Scientist: The target is an SH3 domain-containing protein from Pseudomonadota: MIRTITRFILSLSLACLLGATAAKADEAAQCRARDGTYLTGVILHGPFYVHAREYRHGVALSHTKILLRAADGQIYDIRADNVFAAGYDAAPGRVPAPLSGMRHGDLLSLCGKTYQTRSGRMGMDWVHINCGDTPRHNAPNGWLKEIGPAMTPGRNLESSEEYCSLW

The starting design is a 66-residue minibinder: SSSGEPPTPEKLARIRKAIARFEKMIASGKLPEEDAMDLRLPIAALELALETGDVNNERIEFIISA

The predicted pose of the binder on its target:
């Protein structure tokens, strides 16, 4: 009786914000079903290219770094694996499309794996598909989505299957 | 790309009023916990807009008109 009654009192515009957040709540459940941790936030800095420290079968496992201020107030170092971006092959040494379209002030919806560094800074990785239905130990089937101007999540920018055979 | 328009005092005041309204709603304790957390994302977007001066976009107008 609590949440529904509160919604009926709210202004139409505020109800739209909470309605978009009801879609966010559905995403939180979807993320849990995919063995991930759900996060939303605003881009403070990035995207930045991070050179590969590891190659797998000759493919550079480079990353795109985003510094995100999360809705919980914490700042996260987000690491997206470039091989799951559709434009990876076209962007050697650079942030690939569609990740390259992200801008300061953009809002993100993320499903991935969080961690805490010794400095206390938060990180998140595994913001990409887990290559179908075959889960790996502690490997979420995650996402990285932009949230549009009407506060609705977009498509998963980390959904390319081209390099799934690497694992 | 940006239009290059500077923020007006009126626009900044509207943004600050929206932040204050949402924070007051959260602090009141009358919202269920999940609704209070949901308002944190629009607040974060408005706070960043104030920090950077990038206030003339569709998202900011959507939020402050709520």

What is the site like?

Colleague: It spans a leucine-rich target helix, strands carrying Val42, Arg69 and Leu107, and a loop around Met151. The structures are predicted, and every binding outcome is computed from them rather than measured.

Scientist: Is the binder mutant Arg40→Trp predicted to be stronger or weaker than the start?

Colleague: Weaker. Arg40, in the binder's second helix, rests against target Ala71. With tryptophan there is no reliable pose, so the cause is uncertain.

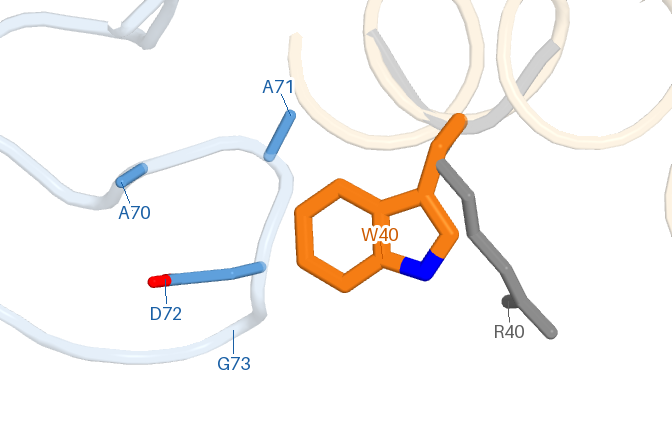
Arg40→Trp near target Ala71 and Asp72, with the old side chain gray, the new one orange and target residues blue. These views use one predicted model apiece and draw its polar contacts as dashes; the description keeps to bonds found in a majority of the models.

Scientist: Does Ile63→Gln, in the third helix, damage binding?

Colleague: It does; predicted binding suffers. Ile63 only grazes target Leu17, yet the polar replacement leaves the binder's placement uncertain. The contacts don't explain why.

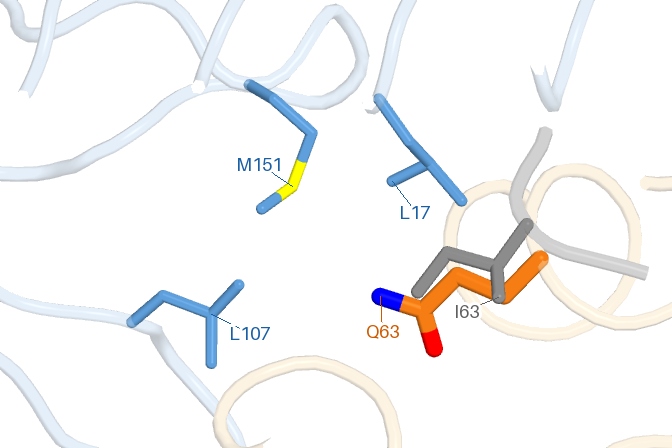
Ile63→Gln near target Leu17, Leu107 and Met151.

Scientist: Does Pro42→Ala retain, exceed or fall short of the starting affinity?

Colleague: It far exceeds it in the prediction and becomes the current lead. Proline touches target Met151, whereas alanine meets target Leu17, and neighbouring contacts shift along the target helix. Alanine restores a backbone hydrogen-bond donor, which may let the binder's second helix sit better.

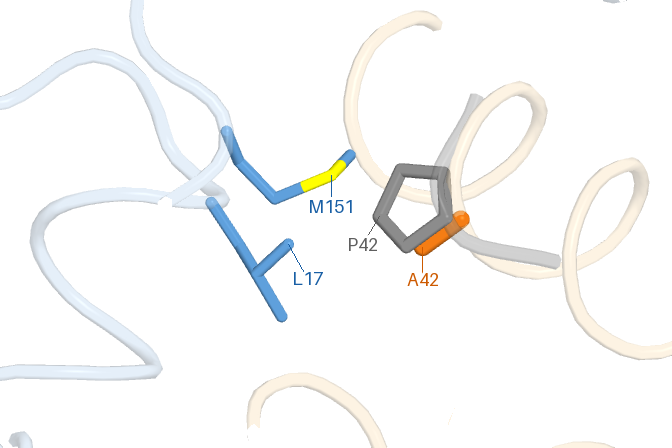
Pro42→Ala with target Leu17 and Met151.

Scientist: On that lead, does Ala66→Tyr help, hurt or make no difference?

Colleague: It hurts predicted binding. The binder's terminal alanine nestles against target Ser13 and Leu14. Tyrosine, perhaps too bulky, finds no lasting contact, and binder Glu34 loses its salt bridge to target Arg3.

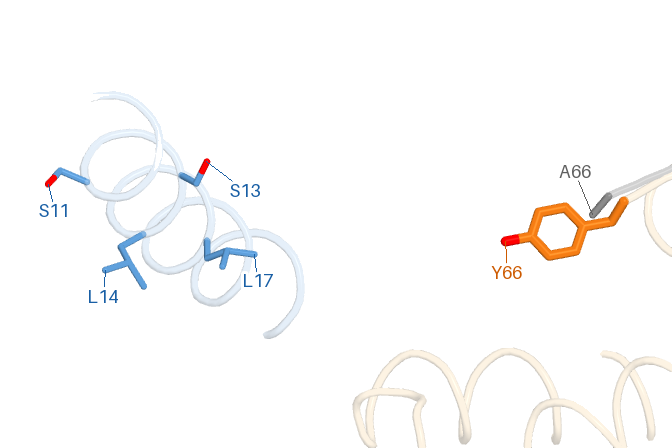
Ala66→Tyr beside target Ser13, Leu14 and Leu17.

Scientist: Does Phe62→His make the association less stable?

Colleague: Yes, as modelled. From the third helix, Phe62 spans target Ser13, Cys16, Ala150 and Met151. The smaller, more polar histidine keeps only Ala150, suggesting that a hydrophobic ring better links the target's helix and loop.

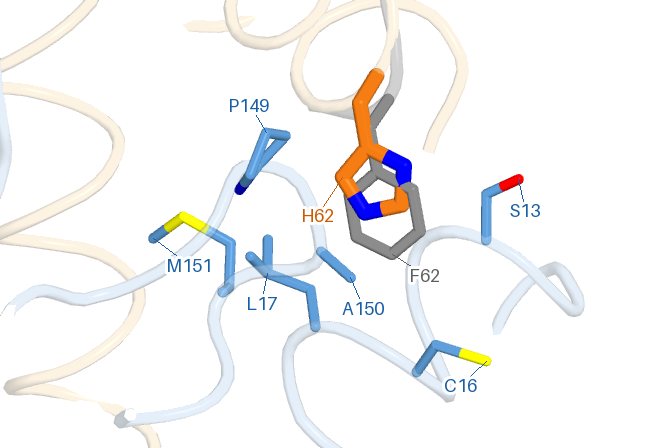
Phe62→His among target Ser13, Cys16, Ala150 and Met151.

Scientist: Is Leu48→Thr a stronger or weaker binder than the current lead?

Colleague: Neither; predicted binding is equivalent, so leucine stays. This second-helix position trades target His104 for target Val42, apparently an even exchange.

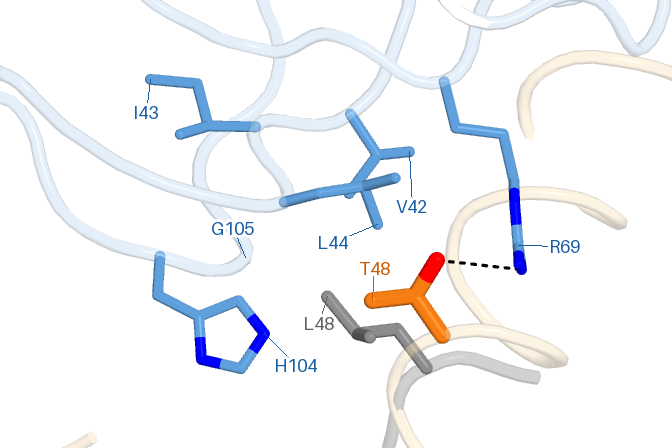
Leu48→Thr near target Val42 and His104.

Scientist: Is Ala45→Thr damaging?

Colleague: It is; computed binding suffers. Both side chains reach target Leu107 from the second helix, but the salt bridge from binder Glu34 to target Arg3 disappears. A branched, polar group may fit poorly against that leucine.

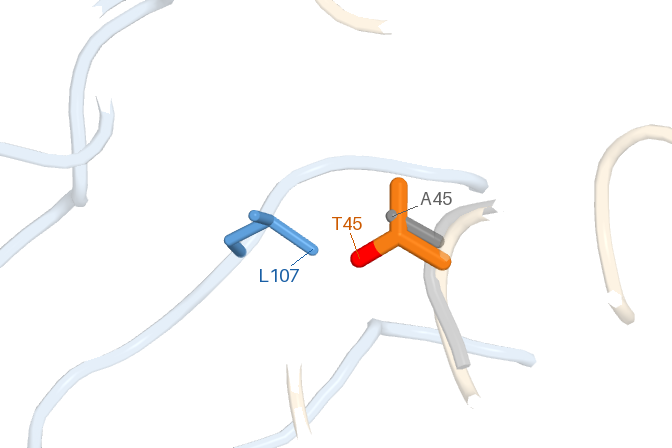
Ala45→Thr beside target Leu107.

Scientist: Does Ala44→Thr, next door, match, beat or trail the current lead?

Colleague: It matches it in predicted binding and isn't kept. Alanine just brushes target Val42, while threonine lies against both Val42 and Arg69 of the target. Extra contact brings no clear benefit here.

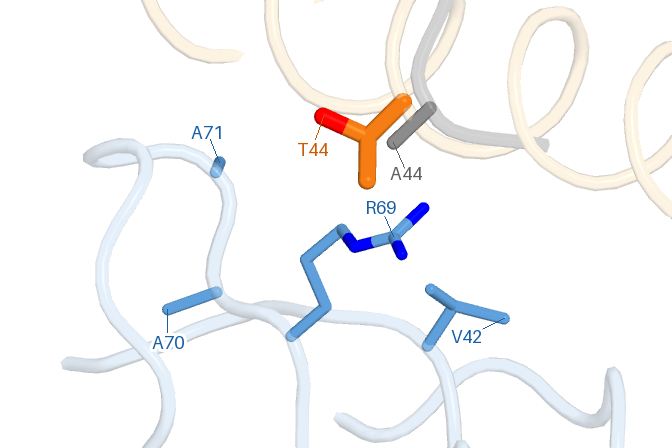
Ala44→Thr with target Val42 and Arg69.

Scientist: How do you rate Phe22→Ala, in the first helix?

Colleague: It hurts modelled binding. The ring covers target Leu17, whereas alanine scarcely reaches target Leu14. Binder Arg21 and Met25 pick up contact with that Leu14, but seemingly cannot replace the lost hydrophobic packing.

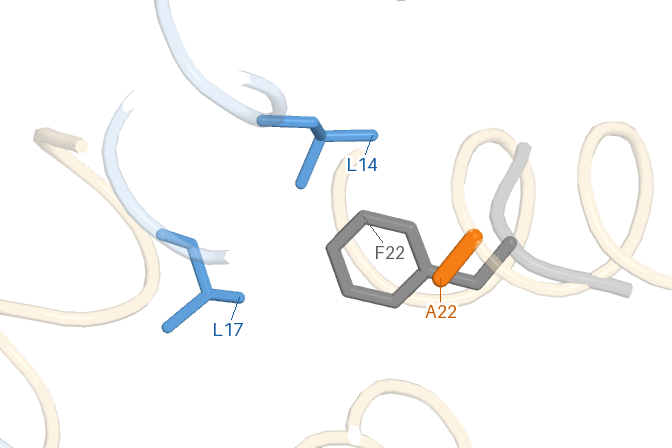
Phe22→Ala near target Leu14 and Leu17.

Scientist: Does Asp38→Phe destabilize the complex?

Colleague: Yes, it is predicted to. This second-helix aspartate touches target Leu18; phenylalanine instead meets target Leu17, Ala20, Lys24 and Met151. Losing a negative charge near that lysine may outweigh the added packing.

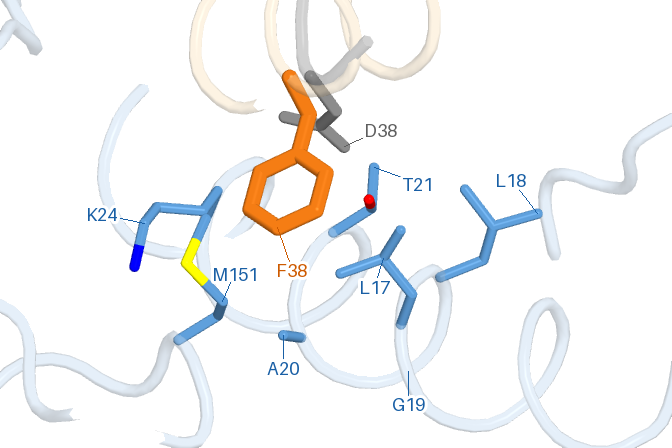
Asp38→Phe among target Leu17, Leu18, Ala20, Lys24 and Met151.

Scientist: Which describes Leu41→Tyr, stronger or weaker?

Colleague: Far weaker, by prediction. Leu41 extends from the second helix to target Thr40, Gly41, Leu107 and Met151. The mutant cannot be placed with confidence; plausibly its large, hydroxyl-bearing ring doesn't fit there.

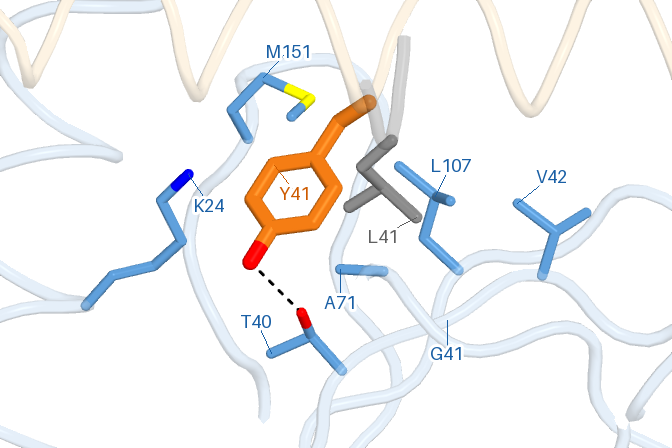
Leu41→Tyr among target Thr40, Gly41, Leu107 and Met151.

Scientist: Does Phe62→Lys harm binding?

Colleague: It does, severely, in the prediction. Lysine gives up the ring's contacts and touches only target Pro149, while binder Leu41 and Arg59 lose target Met151. Charge seems to suit this largely nonpolar patch even less than histidine does.

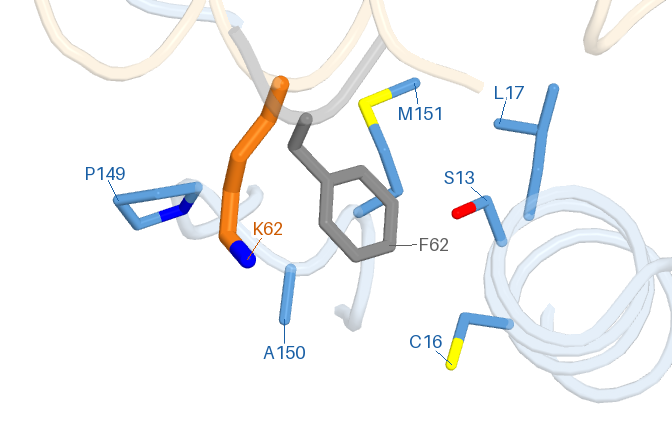
Phe62→Lys near target Cys16, Pro149 and Met151.

Scientist: Does Leu48→Val retain, exceed or fall short of the current lead's binding?

Colleague: It exceeds it, as computed, and is carried forward with Ala42. The side chain moves from target His104 to Val42, and binder Glu47 gains a salt bridge to target Arg69, though binder Glu34 loses its own to target Arg3. Similarly shaped threonine also reaches Val42 without a gain, so valine's methyl in place of a hydroxyl may matter.

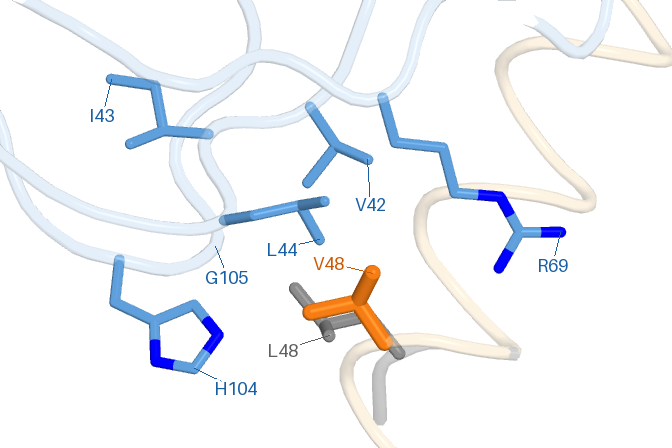
Leu48→Val near target Val42, Arg69 and His104.

Scientist: Is Ala66→Ser helpful, harmful or neutral?

Colleague: Neutral for predicted binding, so alanine stays. Serine remains against target Ser13 and Leu14 and hydrogen-bonds to Ser13, but loses target Leu17. The new bond may merely replace one with water.

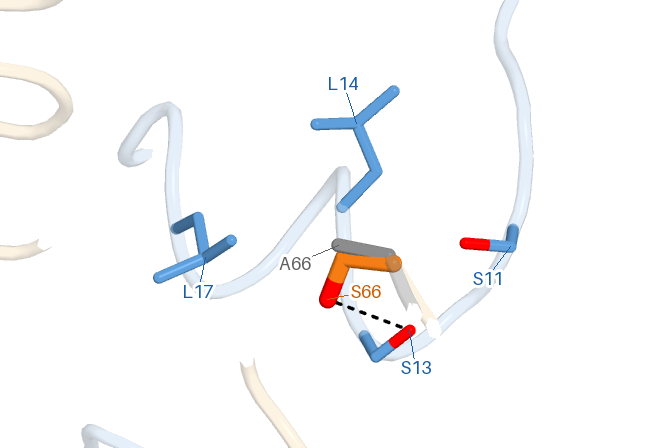
Ala66→Ser beside target Ser13, Leu14 and Leu17.

Scientist: Does Leu41→Ile loosen the association?

Colleague: Yes, the modelled association is much less stable. Isoleucine keeps target Thr40 and Leu107 and adds Ala71, but loses Gly41 and Met151. Binder Met37 and Arg40 also lose their hold on target Asp72 and Ala71. With size unchanged, branching nearer the backbone is the likely problem.

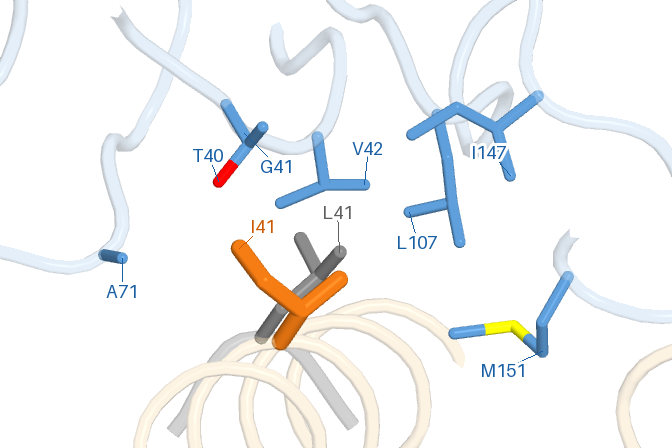
Leu41→Ile among target Thr40, Gly41, Ala71, Leu107 and Met151.

Scientist: Is the Asp38→Met mutant stronger or weaker?

Colleague: It is expected to be weaker. In the current lead, aspartate forms a salt bridge with target Lys24 and a hydrogen bond to the target Gly19 backbone. Methionine lies along target Leu17, Ala20, Thr21 and Lys24 but makes neither bond. As with phenylalanine, packing seems a poor substitute for the carboxylate.

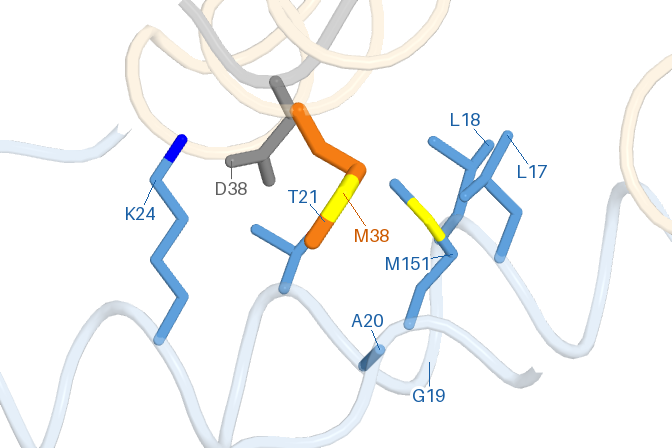
Asp38→Met near target Leu17, Gly19 and Lys24.

Scientist: Does Thr52→Ser damage binding?

Colleague: It doesn't; predicted binding improves, making this the current lead. Threonine, in the second helix, leans on target His104, which serine only skims. Binder Arg59 loses target Met151, and binder Glu34 approaches the like-charged target Asp26, so the contacts don't account for the gain.

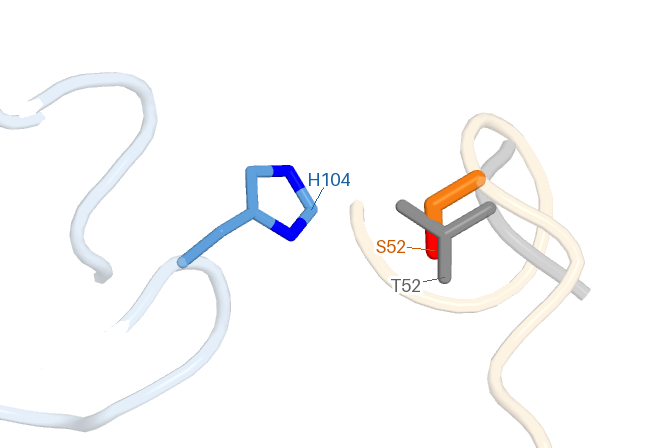
Thr52→Ser beside target His104.

Scientist: Which design is best overall?

Colleague: Pro42→Ala/Leu48→Val/Thr52→Ser, predicted to bind far better than the start: SSSGEPPTPEKLARIRKAIARFEKMIASGKLPEEDAMDLRLAIAALEVALESGDVNNERIEFIISA

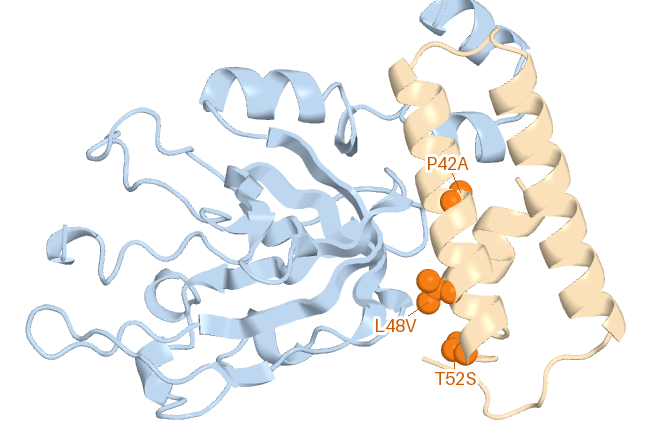
The final complex, target pale blue and binder pale orange, with the Pro42→Ala/Leu48→Val/Thr52→Ser side chains as orange spheres.

Scientist: So what does this target want from a binder?

Colleague: The predictions favor well-fitted hydrophobic anchors: binder Leu41 against target Leu107 and Met151, binder Phe62 between the target's helix and loop, and binder Phe22 on target Leu17, with Ile63 retained. Around them, binder Asp38 pairs with target Lys24, and other acidic side chains meet target Arg3 and Arg69.

Elsewhere on the binder they favor compact residues: alanine at 42 and 45, valine at 48, serine at 52, and alanine or serine at 66. They disfavor proline at 42, bulk at 66, hydrophobic replacements at 38 and, above all, reshaping Leu41 or putting lysine at 62.